An aspartate, set in a loop between a leucine and a glycine, marks this binding site on the SRCR domain of human SCART1. Our starting nanobody was modelled with CDR2 against that aspartate, CDR3 over nearby strands and loops, and part of its framework along another stretch of the target.

Target: LRLREGQSRCDGRVEVSLDGVWGRVLDDAWDLRGAGVVCRQLGCRGAQQAYDAPAPSRGSVQVALSRVRCLGTETRLTQCNVSATLQEPAGTSRDAGVVCS

Starting nanobody: EVQLVESGGGLVQPGGSLRLSCAASGRTSGIYAMAWFRQAPGQEREFVAGILSKSGMELYADSVRGRFTNSRDNSKNTLYLQMNSLRAEDTAVYYCAAIFVVDYDPDEIPDFEPYWGQGTLVTVSS

Predicted structure:
Amino acid sequence: LRLREGQSRCDGRVEVSLDGVWGRVLDDAWDLRGAGVVCRQLGCRGAQQAYDAPAPSRGSVQVALSRVRCLGTETRLTQCNVSATLQEPAGTSRDAGVVCS
Amino acid sequence: EVQLVESGGGLVQPGGSLRLSCAASGRTSGIYAMAWFRQAPGQEREFVAGILSKSGMELYADSVRGRFTNSRDNSKNTLYLQMNSLRAEDTAVYYCAAIFVVDYDPDEIPDFEPYWGQGTLVTVSS
Repeated sequence: LRLREGQSRCDGRVEVSLDGVWGRVLDDAWDLRGAGVVCRQLGCRGAQQAYDAPAPSRGSVQVALSRVRCLGTETRLTQCNVSATLQEPAGTSRDAGVVCS
Repeated sequence: EVQLVESGGGLVQPGGSLRLSCAASGRTSGIYAMAWFRQAPGQEREFVAGILSKSGMELYADSVRGRFTNSRDNSKNTLYLQMNSLRAEDTAVYYCAAIFVVDYDPDEIPDFEPYWGQGTLVTVSS
């Protein structure tokens, strides 16, 4: 798990390692529960913001989490109820972003 | 070279079921994921379902979630797709893919290199 294009290690666009390959998080219902799990997993404080981040500039087919359903108590994002894909969903999707405290 | 042979396509009524198979042979080490894509006439090839080789994590397009189920038999290098509750919009040529990661840079999003089977036609029509 890592954050990209942020001001610090504790904010930015979420990327997740899936079998050793960095993937995106494309959940249209991204919220503070998922963001809280991300912040906790990174050793950052709780989530201050969950936001829609711009997609990275590469346009090739990529592995991604397409739906993330967290209770908020999970210690790792992949322990949430997750769905994944090998293709960007049809239509406009935005990447998950977090700001941790 | 990896070779992929699909089977199991056919004609089925709406609400029916089919099971697709994809047998992989040849160079099968290093496959990141095995997956099903489909292509209807006049449409782009779209992702349907897949399995990551190392973890066994299952992947599904939203349009098939709850209706299609992946499975694999590692002793036979075979990927299966159980398709239930079929609809007319599921009509397509279904392709098996073996996906390799090429030029992986941990600071970048990786490139994928897919290898395709010949495809198997699924027609859902009353």

Everything here is computational: the structures were predicted, and a model, rather than an assay, decided each outcome. Each mutant was built on, and compared with, the best design so far, called the working design. Numbering is sequential along each chain, rather than by an antibody scheme.

## Mutant 1: L52V and L59M

Introduced together into CDR2, L52V and L59M impaired predicted binding. Leu52 had rested against the target's Leu18 and Asp19, while the shorter valine reached only Asp19. Met59 kept all of leucine's partners, making position 52 the likelier cause, though neither mutation was tried alone.

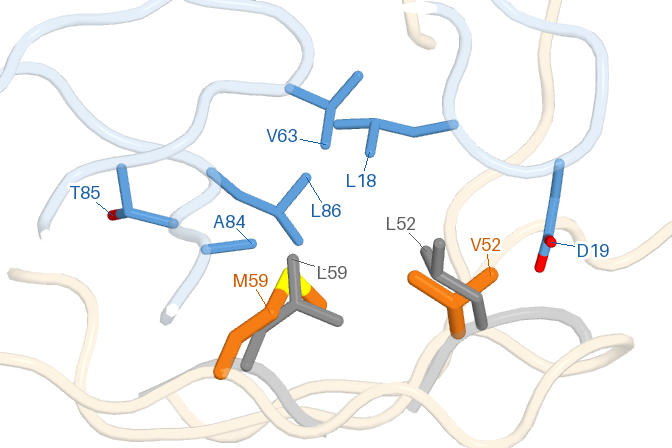
L52V and L59M, with old side chains gray, new ones orange and target residues, including Leu18, Asp19 and Leu86, blue. These views use one predicted model apiece and draw its polar contacts as dashes; the text counts only contacts that most of the models share.

## Mutant 2: P106D and P114Y

After P106D and P114Y in CDR3, the binder showed a predicted gain in affinity. Asp106 lost proline's backbone hydrogen bond to the target's Arg2. Tyr114, however, hydrogen-bonded to the backbone of the target's Leu86, where proline had made no lasting contact. That bond may explain the gain, but the mutations were not separated. Both entered the working design.

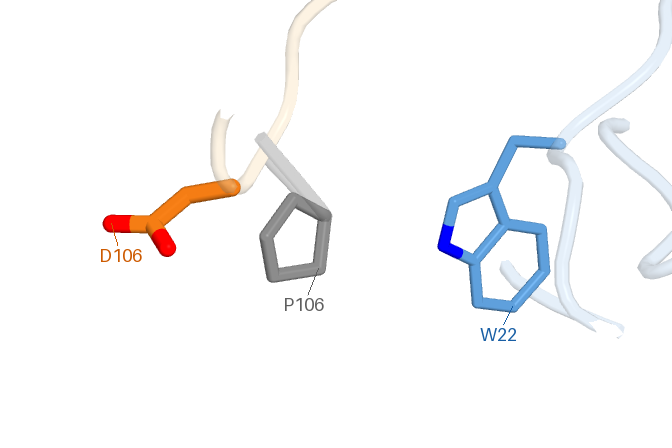
P106D beside the target's Trp22.

## Mutant 3: V101P and D106P

The CDR3 mutant carrying V101P and D106P was predicted to perform worse than the working design. Pro101 gave up valine's packing against the target's Val21, while the restored Pro106 made a backbone hydrogen bond to the target's Trp22. Lost packing or a stiffer loop could be responsible.

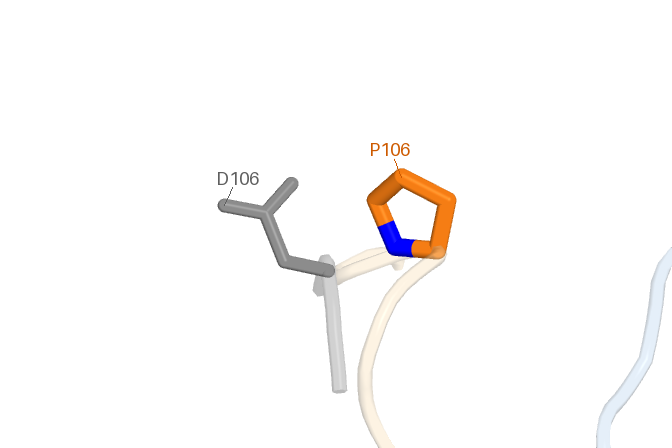
D106P, with no target residue near enough to draw.

## Mutant 4: D107G and Y114V

D107G and Y114V, both in CDR3, weakened modelled binding. Gly107 gained a backbone hydrogen bond to the target's Arg4, which aspartate had only brushed. Val114, short and lacking a hydroxyl, lost the bond to the target's Leu86, a plausible source of the decline.

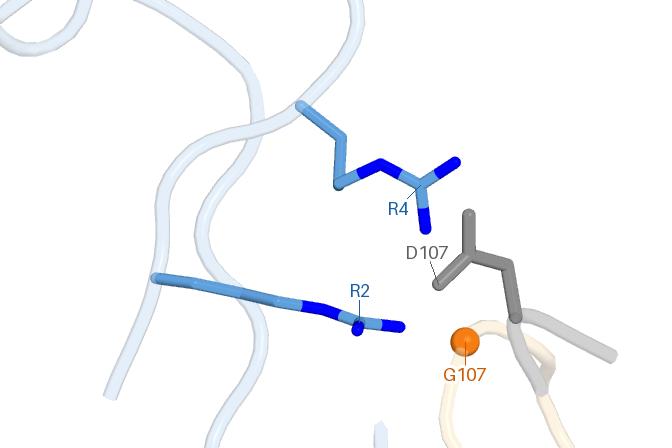
D107G with the target's Arg2 and Arg4.

## Mutant 5: S55K and Y104F

With S55K in CDR2 and Y104F in CDR3, predicted affinity stayed about level, and the working design stood. Lys55 traded serine's side-chain hydrogen bond to the target's Asp19 for packing, but kept the backbone bond. At position 104, neither ring held a steady contact here.

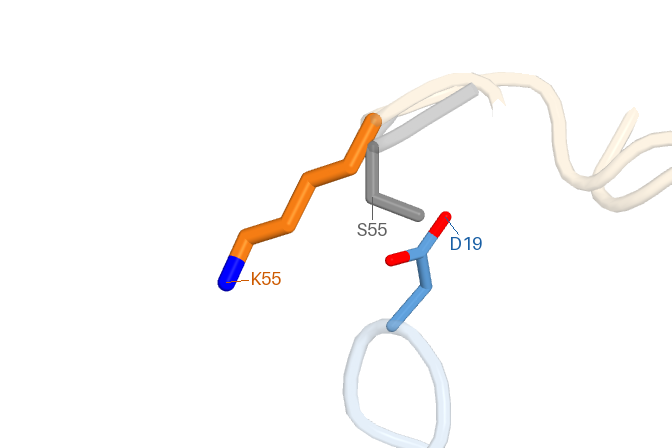
S55K beside the target's Asp19.

## Mutant 6: L52I

The L52I form was predicted to perform far worse than the working design. Like valine, isoleucine lost the target's Leu18, and the binder's Lys54 again let go of Asp19. Both replacements branch close to the backbone, which may fit poorly here.

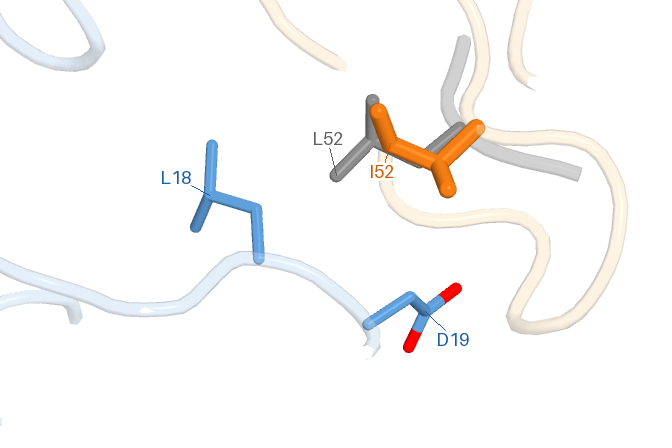
L52I with the target's Leu18 and Asp19.

## Mutant 7: I99Y

Introducing I99Y into CDR3 impaired predicted binding. Both side chains packed against the target's Leu86, but the binder's Phe47 and Tyr60 lost their contacts with Ala84. The bulkier ring may have displaced the neighboring framework.

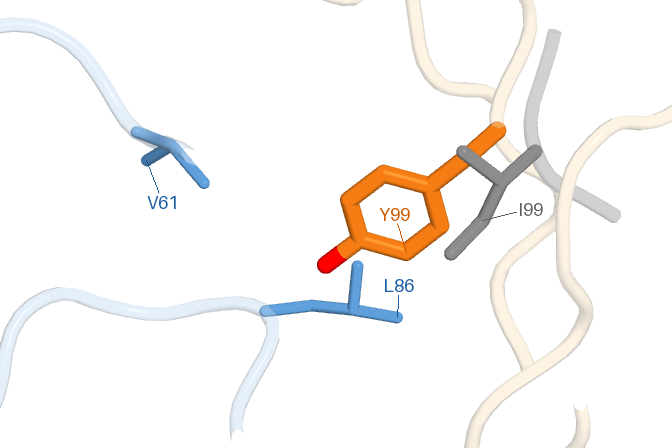
I99Y with the target's Val61 and Leu86.

## Mutant 8: I109Q and F112K

After I109Q and F112K in CDR3, computed affinity fell. Ile109 had packed against the target's Arg24, Ser60 and Val61, whereas glutamine held only Ser60. Lys112 hydrogen-bonded to the target's Gln62 but lost phenylalanine's packing on Gln62, Val63 and Leu86. Polar side chains apparently covered these surfaces poorly.

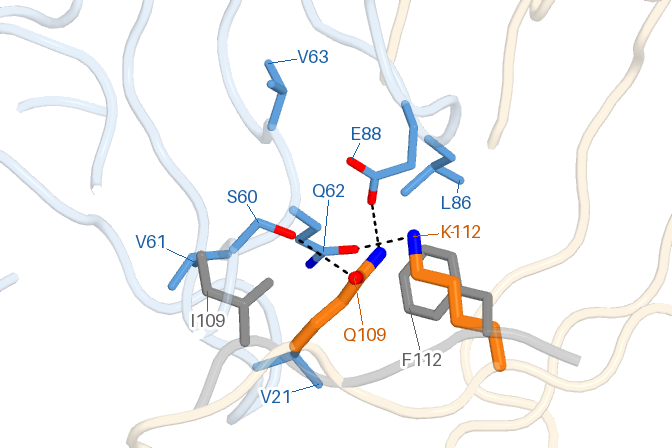
I109Q and F112K among target residues including Ser60, Val61, Gln62 and Val63.

## Mutant 9: Y32K

The CDR1 mutant Y32K was predicted to bind less well than the working design. Tyrosine had hydrogen-bonded to the backbone of the target's Leu18 and packed against Asp19 and Val21. Lysine kept only Val21, and its charge may be unwelcome in these largely hydrophobic surroundings.

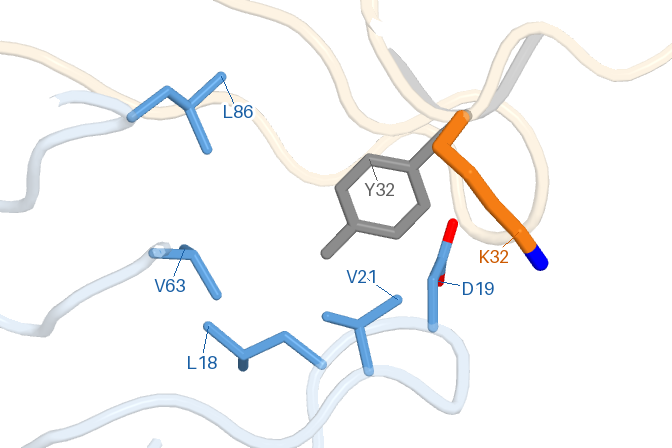
Y32K near the target's Leu18, Asp19 and Val21.

## Mutant 10: K54Q

K54Q in CDR2 had no clear effect on predicted binding and was not kept. Glutamine preserved both the packing and the backbone hydrogen bond to the target's Asp19, suggesting that lysine's charge contributed little.

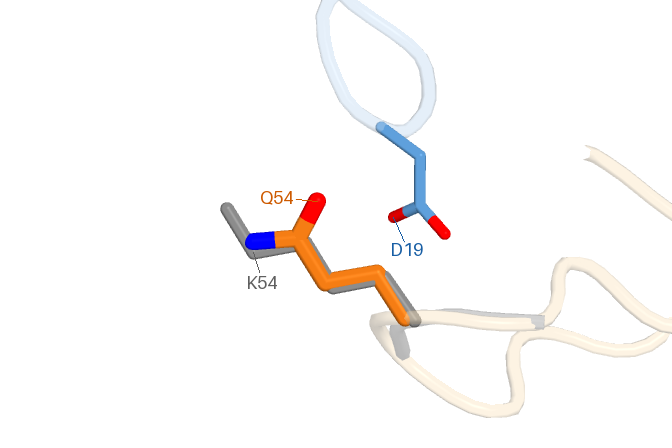
K54Q beside the target's Asp19.

## Mutant 11: I109F

After I109F in CDR3, the binder showed a predicted gain in affinity. The ring retained the target's Arg24 and Val61, left Ser60, and added Glu15, Trp22, Gly23 and Pro56. A broad aromatic face seems to fill this patch better than isoleucine. This mutant became the working design.

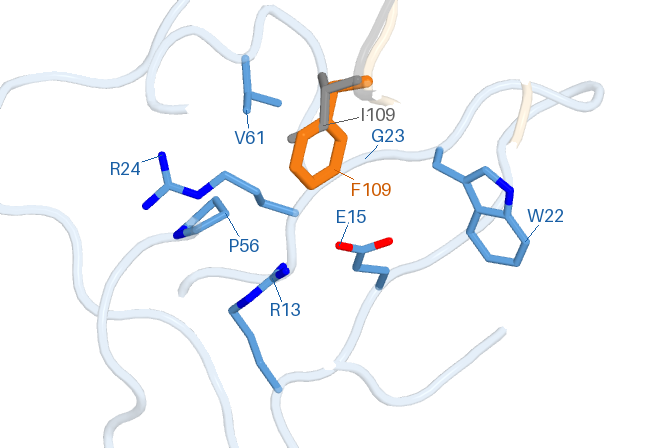
I109F among target residues including Glu15, Trp22, Arg24, Pro56 and Val61.

## Mutant 12: D111E

The D111E form performed on a par with the working design in the predictions, so Asp111 stayed. Either acidic side chain at this CDR3 position merely grazed the target's Gln62, and the extra length found no new partner.

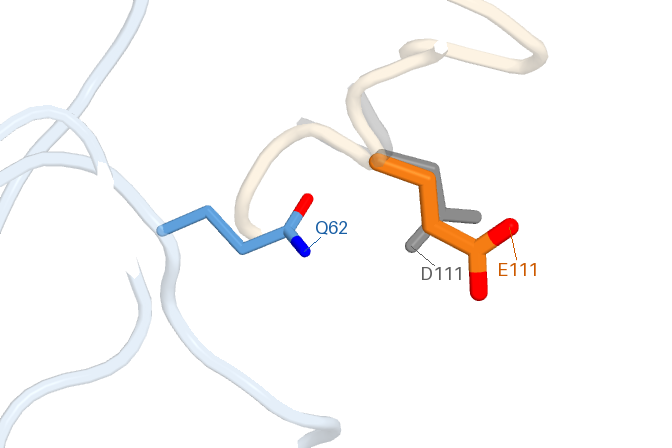
D111E beside the target's Gln62.

## Mutant 13: Y32V and D107Q

Y32V in CDR1 and D107Q in CDR3 together impaired modelled binding. Val32 lost the hydrogen bond to the target's Leu18 and the packing on Val21, perhaps being too short. Position 107 remained only loosely in touch with the target's Arg2 and Arg4.

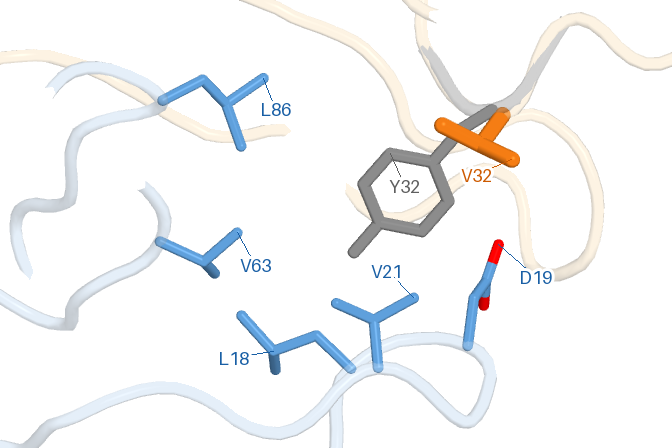
Y32V near the target's Leu18, Asp19 and Val21.

## Mutant 14: L52M

After L52M in CDR2, predicted affinity dropped sharply. Methionine still packed against the target's Leu18 and Asp19, so the contacts do not explain the loss. Taken with valine and isoleucine, it suggests a need for leucine's particular shape.

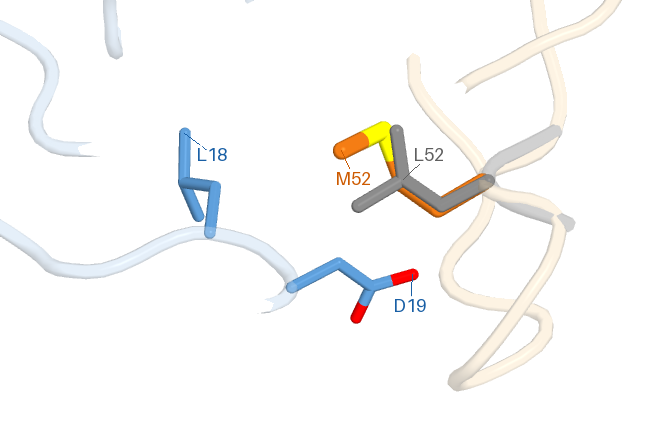
L52M with the target's Leu18 and Asp19.

## Mutant 15: Y32F and L59M

The mutant combining Y32F in CDR1 with L59M in CDR2 was predicted to perform worse. Phe32 packed against the target's Asp19 and Val21 but could not hydrogen-bond to Leu18. Met59 added the target's Thr85, while the framework's Phe37 and Arg45 lost Gln87. Either mutation could be responsible.

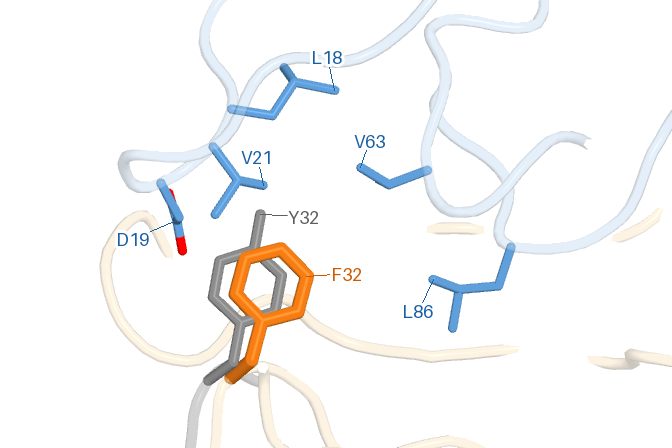
Y32F near the target's Leu18, Asp19 and Val21.

## Mutant 16: Y32L and F112L

Y32L in CDR1 and F112L in CDR3 improved predicted binding, and both joined the working design. Leu32 kept the target's Val21 without the bond to Leu18, so that bond was apparently dispensable. Leu112 held the target's Gln62 and Val63 but released Leu86. Elsewhere, the binder's Val101 gained Val21, and Phe109 and Pro110 reached Arg58, hinting that CDR3 had settled more closely.

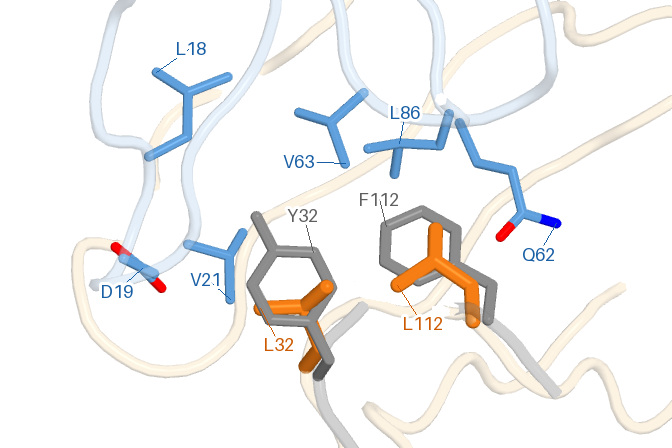
Y32L and F112L with target residues including Val21, Gln62 and Val63.

## Mutant 17: E108K and L112D

After E108K and L112D in CDR3, the binder showed a large predicted loss in affinity, and its pose shifted. Lys108 lost glutamate's faint contact with the target's Arg2 and Trp22. Asp112 hydrogen-bonded to the target's Ser60 but abandoned Val63. A charge on this hydrophobic spot may have been costly, as may a lysine near Arg2.

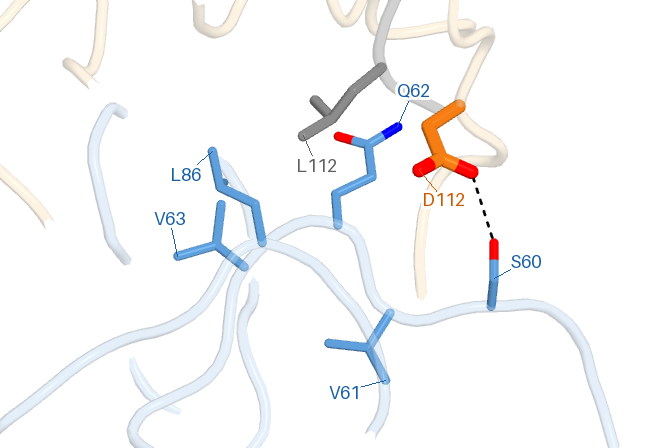
L112D near the target's Ser60, Gln62 and Val63.

## Mutant 18: L112N and Y114W

The CDR3 form with L112N and Y114W was predicted to perform far worse. The binder shifted, taking Asn112 from the target's Gln62 and Val63 to Trp22. Trp114 met the target's Val61, losing tyrosine's hydrogen bonds to Gln62 and Leu86, and several framework contacts went too. Polarity at 112, bulk at 114, or both may have unseated the loop.

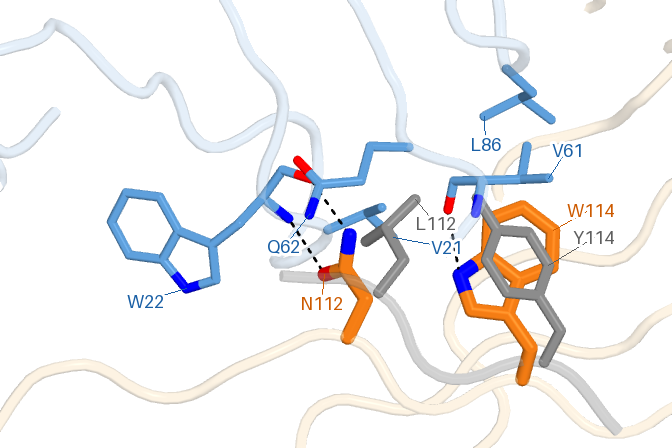
L112N and Y114W near the target's Trp22, Val61, Gln62 and Leu86, with the old binder laid onto the new pose.

## Mutant 19: L112F

Restoring phenylalanine in CDR3 with L112F left predicted binding about the same, so leucine stayed. Both residues packed against the target's Gln62 and Val63 and kept the backbone bond to Gln62. This points to Y32L as the likely source of mutant 16's gain.

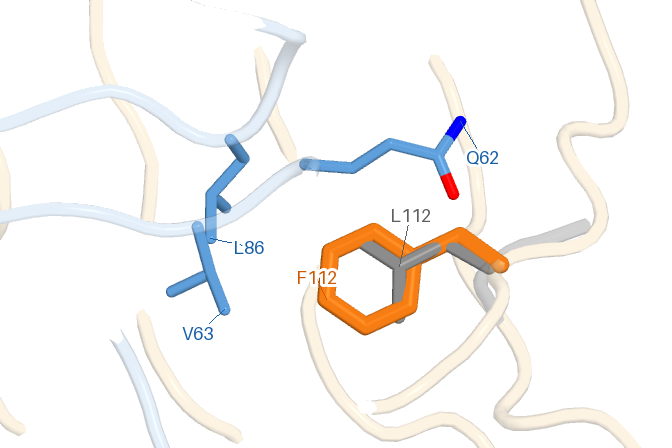
L112F with the target's Gln62, Val63 and Leu86.

## What this target wants

The best design was mutant 16, carrying Y32L, P106D, I109F, F112L and P114Y. It was predicted to bind far better than the starting nanobody, with a confidently modelled interface.

Final design: EVQLVESGGGLVQPGGSLRLSCAASGRTSGILAMAWFRQAPGQEREFVAGILSKSGMELYADSVRGRFTNSRDNSKNTLYLQMNSLRAEDTAVYYCAAIFVVDYDDDEFPDLEYYWGQGTLVTVSS

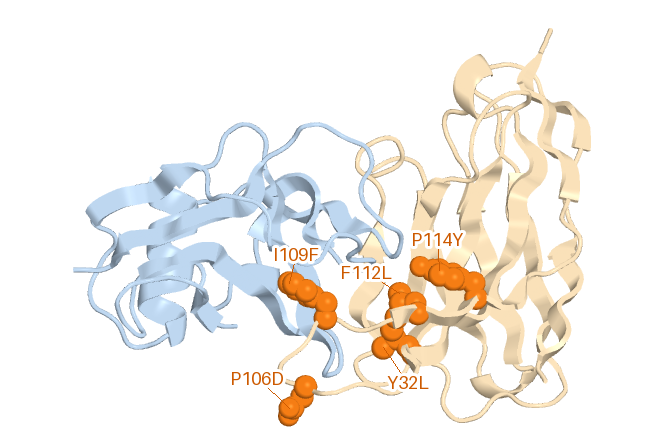
The final complex, with the target pale blue, the binder pale orange and side chains changed from the start as orange spheres.

The predictions favored leucine at binder position 52, against the target's Leu18 and Asp19, and leucine at 32, against Val21. Binder positions 54 and 55 held Asp19 through their backbones and tolerated the side-chain changes tried.

In CDR3, they favored phenylalanine at 109 over the target's Trp22 and Arg24, leucine or phenylalanine at 112 against Val63, and probably tyrosine at 114, bonding to Gln62 and Leu86. The binder's Phe37, Arg45, Phe47 and Tyr60 supported these by contacting the target between Ala84 and Gln87, though they were never varied.

The predictions argued against replacing Leu52, even conservatively, and against tyrosine at 99 or lysine at 32. On the less certain evidence of paired mutations, they also disfavored polar or charged side chains at 109 and 112.